The target is the RNA polymerase sigma-70 region 4 domain-containing protein from [Ruminococcus] lactaris.

Target sequence: MKDLLRRYKKRKKELLTLEQSLERLYDRLESVPTVSGKVEKSGDDFPYIREHISVEVSEPAETTRIKLRISEKERQKTAVQAEIDTVESYIAGLPEGLERTILESIYLDDMTQEEVARMTGYTQARISQIVKDL

Starting minibinder sequence: SRLRLEFDAVISSNASEEEKEEFIRKLRNKIRFARRAIELREKEGMSEQDKQKLLDMIQRFRDMIARVQNN

The predicted pose of the binder on its target:
């Protein structure tokens, strides 16, 4: 649990970056050019090409590359979100009061133990014990 | 203080909008904590002097936010 708590700020930043990357990838996927493919019709005789039929298809290789990157990013996002949810649920499950507020501030809101001690009037030793007992 | 040094750095440098927003977010977190601490400690008989100290801290943080936003 404490390793998850210490990584929380990093994971929140990673989530934002992953969300931004996914937004750009979805935009790219929707923007993949439609490629006009030409289909030659053959008759029974040599020289027999009579018409070109244009069809619109997405770039298969580019679409596949974008989809694979989206899938990888979605998997990473799910894992990061699960760590964030675990930390937030654990803290929210603690008894209401000043000690939970202190722990929220240190781990979720990135405040230092020194700052929290100054603002509560507690000793740093008391703050350290609250953190240790978590 | 370290907060003052961080503030001076953000104001005096060509800090990005992301760096300014991160500093503002940290100050808002400190304000939130200070307000919650007043609320919870008043139930335990908090002195008026201790309350005023926290209110003064809140005002200092709000002033810093305003200066960063206007920079």

All structures and effects here come from comparing computed models, and none is measured.

Q: Binder Lys30, in helix 2, packs against target Met111 and forms a salt bridge with Glu115. How does the Lys30Arg substitution alter the predicted interaction?

A: It leaves it essentially unaltered. Arginine keeps both contacts and adds a hydrogen bond to the target's Asp110 backbone, to no evident benefit. The starting design stays.

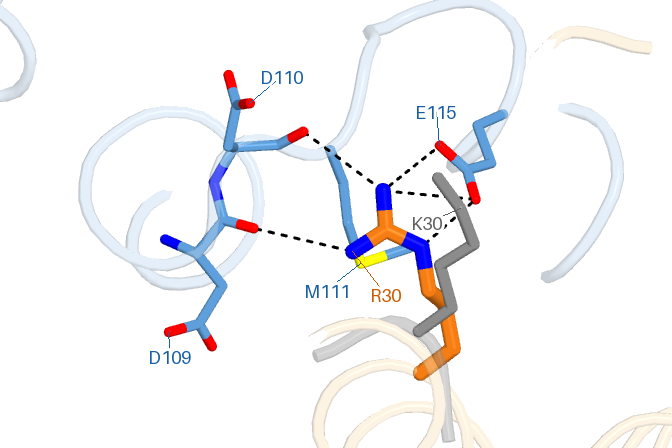
Lys30Arg, with the old side chain gray, the new one orange, and target Asp109, Asp110, Met111 and Glu115 blue. These views use one predicted model apiece and draw its polar contacts as dashes; the discussion ignores those that don't recur across predictions.

Q: Binder Glu22, in helix 2, has no steady target contact. What does Glu22Asp do to the modelled strength of the complex?

A: Nothing notable. The shorter acid makes no lasting contact either, which probably explains it. Glu22 stays.

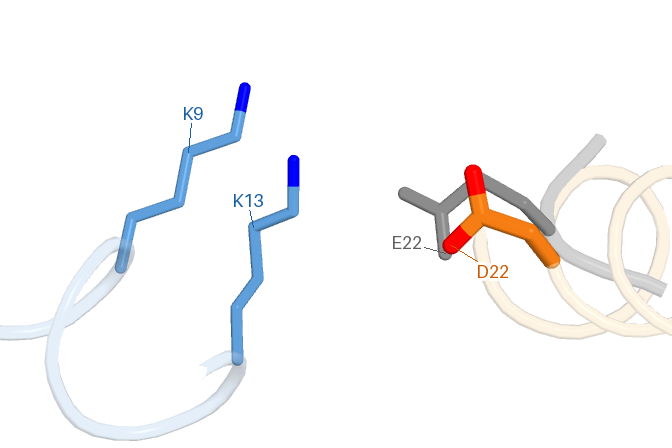
Glu22Asp, with target Lys9 and Lys13.

Q: In binder helix 2, Phe33 rests against target Thr101, Ile102, Ser105, Met111, Val116, Met119 and Thr120, while Ala34 grazes Met119. If I introduce Phe33His/Ala34Lys, does predicted binding go down?

A: Yes, it drops sharply, and the variant is discarded. No reliable bound arrangement emerges. A more polar ring and a long charged side chain may both suit this largely hydrophobic patch poorly, but their effects cannot be separated.

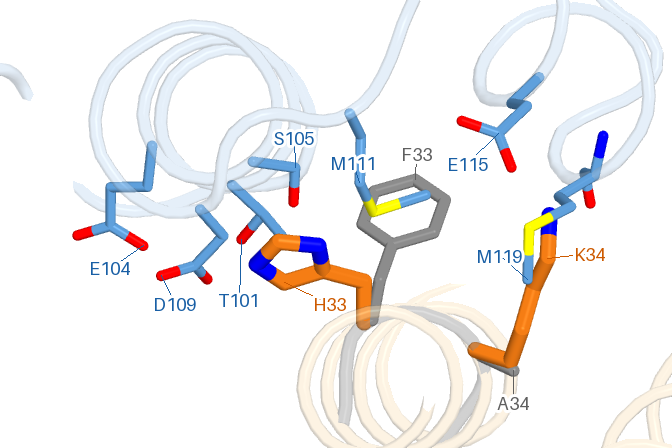
Phe33His/Ala34Lys laid onto the earlier design's pose, with target residues including Thr101, Ser105, Met111 and Met119.

Q: Binder Arg36, in helix 2, lies against target Thr101. Is Arg36Ile predicted to make the binder stickier?

A: No, less sticky, so Arg36 stays. The variant's placement on the target is uncertain. A short, branched side chain may be a poor substitute for a long, flexible, charged one.

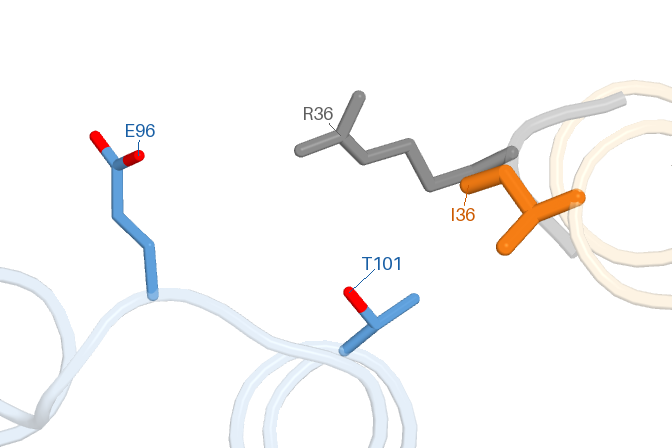
Arg36Ile, with target Glu96 and Thr101.

Q: Binder Lys30 touches target Met111 and pairs with Glu115. How does Lys30Asn alter the modelled interaction?

A: It changes little, and Lys30 stays. Asparagine gives up the salt bridge but packs against target Met111 and Met119. Binder Phe61 also settles against Met119, and binder Arg41 hydrogen-bonds to that residue's backbone. Either the salt bridge matters little or these gains offset it.

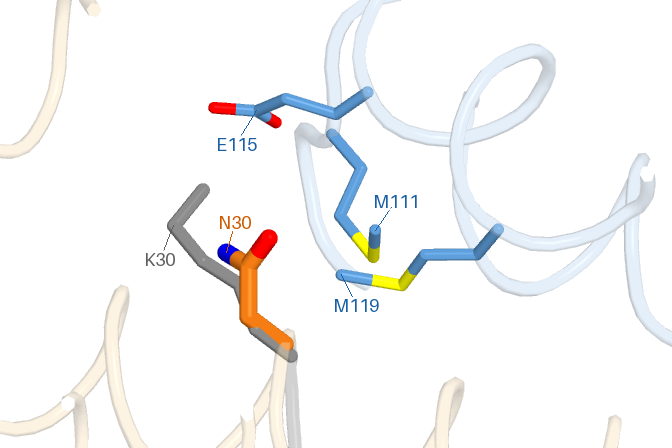
Lys30Asn, with target Met111, Glu115 and Met119.

Q: What does Arg36Gln, replacing the binder arginine that rests on target Thr101, do to the predicted strength of the complex?

A: It weakens it, and is not kept. Glutamine still reaches Thr101, though binder Lys30 comes away from target Met111. Both isoleucine and glutamine remove a positive charge, so that charge may be useful near the target's acidic residues.

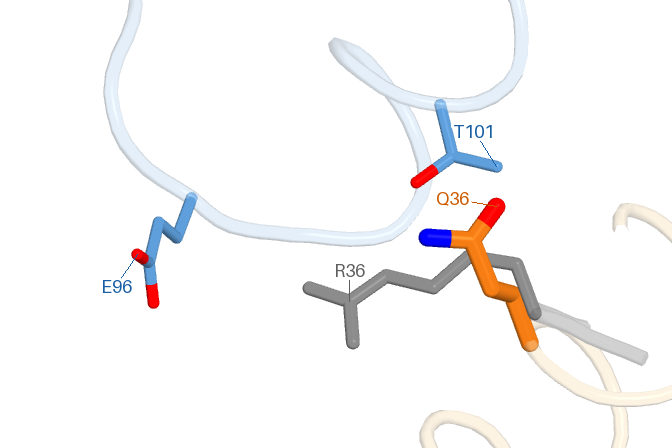
Arg36Gln, with target Glu96 and Thr101.

Q: Binder Ala34 only brushes target Met119. If I introduce Ala34Phe, does predicted binding go down?

A: Yes, steeply, so Ala34 stays. The model cannot place this variant with confidence. There is probably no room for a bulky ring beside Phe33.

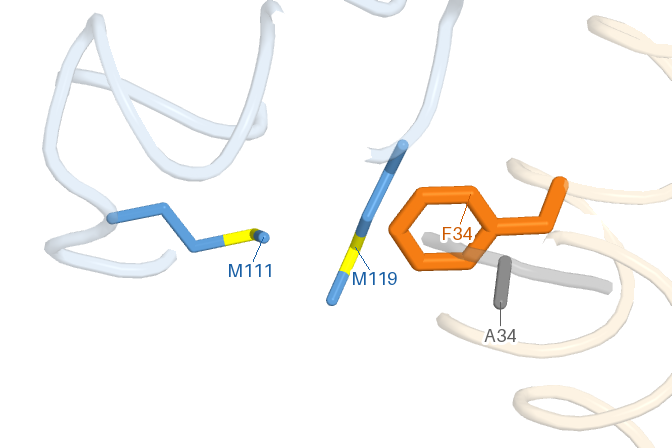
Ala34Phe, with target Met111 and Met119.

Q: Binder Arg32, in helix 2, forms a salt bridge with target Asp109. Is Arg32Gln expected to make the binder stickier?

A: No, less sticky, and Arg32 is retained. Glutamine finds no steady partner, and binder Lys30 loses its packing against target Met111. The likely cost is the salt bridge, which a shorter, neutral side chain cannot make.

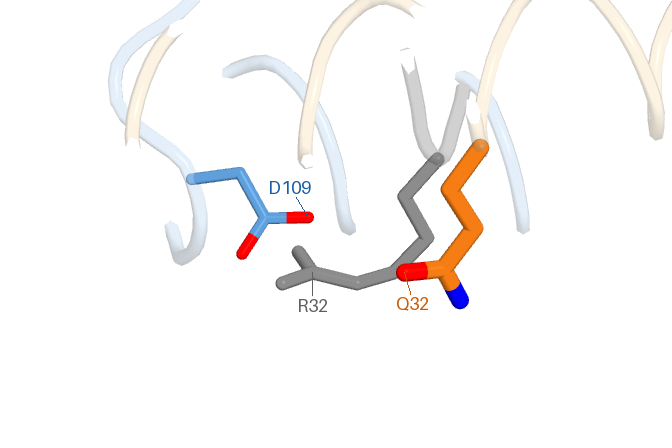
Arg32Gln, with target Asp109.

Q: Binder Arg41, in helix 2, hydrogen-bonds to the backbone of target Thr120. How does Arg41Lys alter the predicted interaction?

A: The interaction is enhanced, and this variant becomes the best design so far. Lysine keeps the hydrogen bond and also packs against target Leu98. Its slimmer side chain probably fits along the leucine while its amine still reaches the backbone.

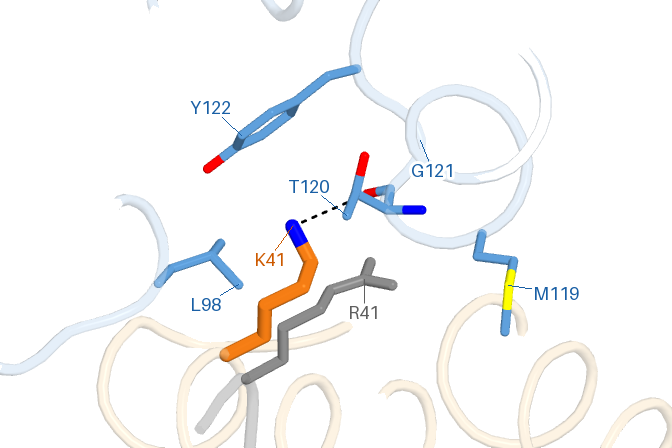
Arg41Lys, with target Leu98 and Met119 through Tyr122.

Q: Binder Ala34 makes only glancing contact with target Met119. What does Ala34Leu do to the modelled strength of the complex?

A: It weakens it relative to the best design so far, and is dropped. Leucine packs against Met119, as binder Lys30 and Phe61 now do, but Lys30 loses its packing on target Glu115 and binder Lys41 leaves target Leu98. As with phenylalanine, extra bulk seems to disturb how the helix sits.

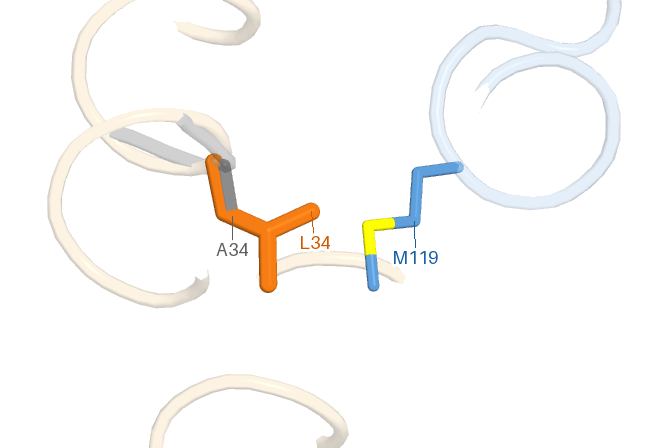
Ala34Leu, with target Met119.

Q: Binder Leu40, in helix 2, sits against target Gly97 and Leu98. If I introduce Leu40Tyr, does predicted binding go down?

A: No, it goes up, and Tyr40 joins Lys41 in the best design so far. Tyrosine keeps both contacts and hydrogen-bonds to target Glu96. Binder Arg36 gains a hydrogen bond to target Thr101 and a salt bridge with Glu104, though it also nears the like-charged Arg100. A flat ring plausibly suits the surface that glycine leaves open, and the polar contacts may add to this.

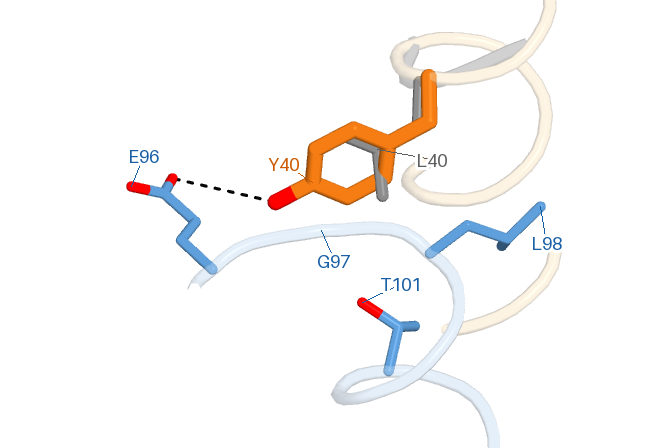
Leu40Tyr, with target Glu96, Gly97, Leu98 and Thr101.

Q: Binder Gln49, in helix 3, has no lasting contact with the target. Is Gln49Arg predicted to make the binder stickier?

A: No, about equally sticky. Arginine finds no partner either, presumably because the position is too far from the target. Gln49 stays.

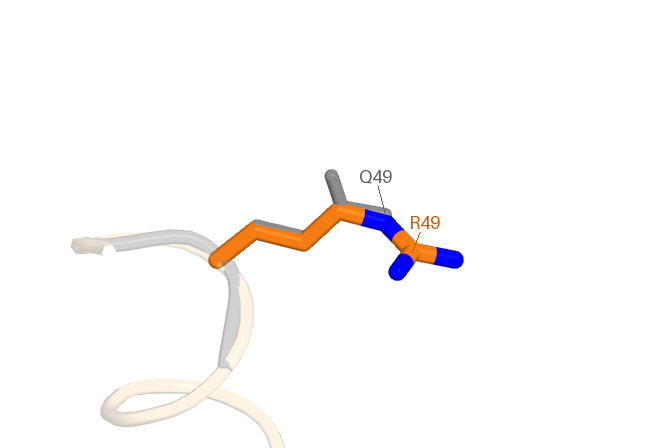
Gln49Arg, with no target residue close enough to be drawn.

Q: Binder Arg60, also in helix 3, makes no steady target contact. How does Arg60Met alter the computed interaction?

A: It leaves it about the same, and is not carried forward. Methionine also stays clear of the target. Binder Lys41 gains packing against target Thr120, with no evident effect.

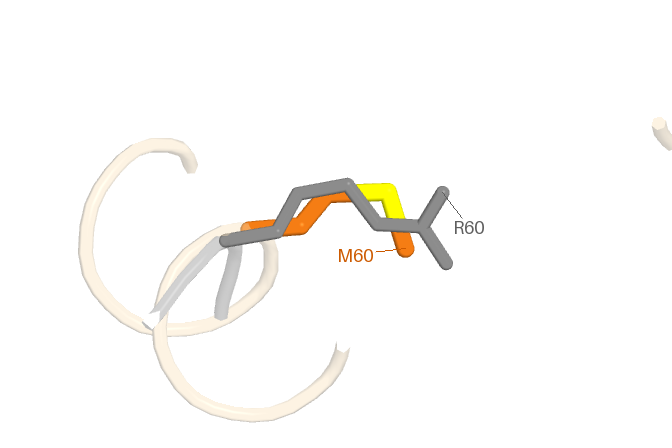
Arg60Met, with no target residue near enough to show.

Q: Binder Arg36 now packs against and hydrogen-bonds to target Thr101, pairs with Glu104 and lies near Arg100. Binder Ala37, next along helix 2, grazes target Leu98. What does Arg36Lys/Ala37Val do to the predicted strength of the complex?

A: It strengthens it, and both substitutions enter the best design so far. Lys36 keeps only the packing on Thr101, while Val37 and binder Lys41 both pack against target Thr120. Binder Tyr40 loses its hydrogen bond to target Glu96. Valine may fill a small gap, and lysine may keep a useful charge while easing repulsion from Arg100, but neither is tested alone.

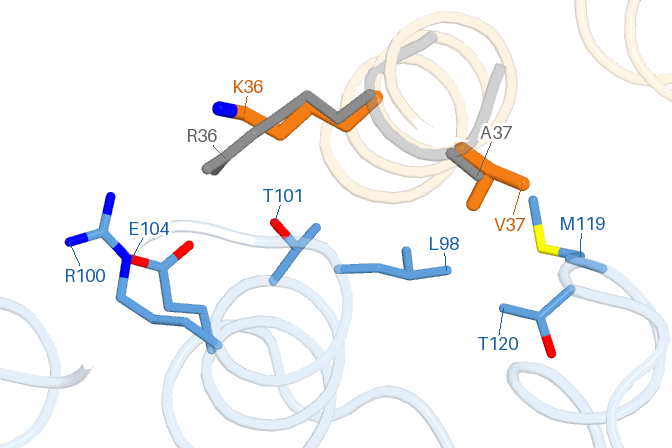
Arg36Lys/Ala37Val, with target residues including Arg100, Thr101, Glu104 and Thr120.

Q: Binder Phe61, in helix 3, lightly touches target Met119. If I introduce Phe61Asn, does predicted binding go down?

A: No, it holds steady, and Phe61 stays. Asparagine makes no regular contact, while binder Asn29 gains a hydrogen bond to the target's Asp109 backbone. The ring's light touch probably contributes little.

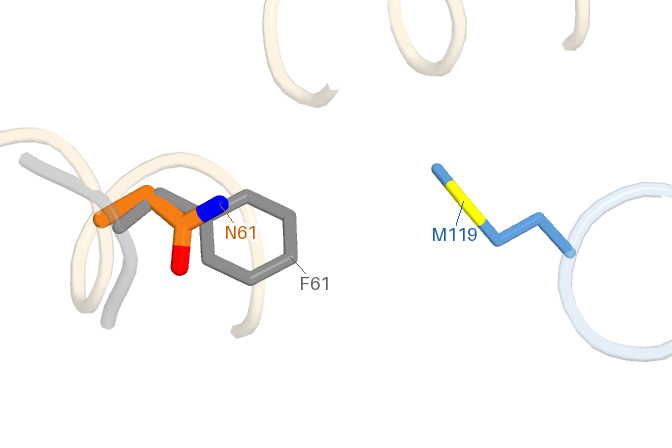
Phe61Asn, with target Met119.

Q: Binder Phe33 nestles among target Thr101, Ile102, Ser105, Met111, Val116, Met119 and Thr120. Is Phe33Tyr predicted to make the binder stickier?

A: No, far less sticky, so Phe33 stays. Tyrosine still touches Thr101, Ser105 and Met111, but leaves Ile102, Val116, Met119 and Thr120 for target Glu104 and Asp109, hydrogen-bonding to the latter. Binder Asn29 also bonds to Asp109, and binder Ala34 and Val37 pack against Met119. The hydroxyl probably fits poorly in the hydrophobic pocket and draws the ring out, a loss the new contacts do not repay.

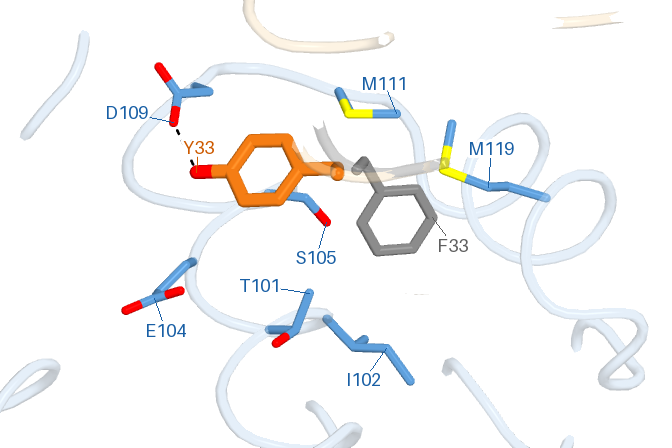
Phe33Tyr, with target residues including Ile102, Ser105, Asp109 and Met119.

The best design overall carries Arg36Lys/Ala37Val/Leu40Tyr/Arg41Lys. It is predicted to bind far better than the starting design, with a confidently modelled interface.

Final sequence: SRLRLEFDAVISSNASEEEKEEFIRKLRNKIRFARKVIEYKEKEGMSEQDKQKLLDMIQRFRDMIARVQNN

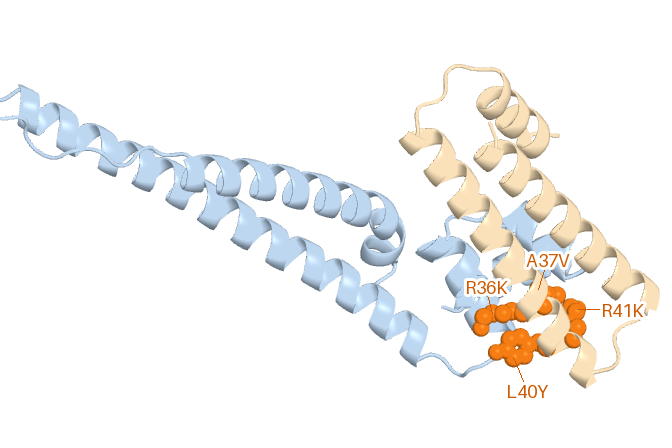
The final complex, with the target pale blue, the binder pale orange and the side chains that differ from the start as orange spheres.

The predictions favor an interface carried by binder helix 2 and centred on Phe33, whose nonpolar ring fills the pocket around target Ile102, Met111, Val116 and Met119. On one side, they favor arginine at binder position 32 to pair with target Asp109. On the other, they favor tyrosine at 40 over target Gly97 and Leu98, and lysine at 41 to reach both Leu98 and the Thr120 backbone. A long, positive side chain at 36 suits target Thr101 and its surroundings, and lysine there does best in combination with Val37, which rests on target Thr120.

Binder position 30 accepts lysine, arginine or asparagine, and the substitutions tried at 22, 49, 60 and 61 make little predicted difference. Binder Asn29 and Leu54 touch target Asp109 and Met119 respectively, but are untested. The models argue against a polar ring at 33, bulk in place of Ala34, and loss of the positive charge at 32 or 36. They also discourage giving up packing in the hydrophobic pocket for extra hydrogen bonds.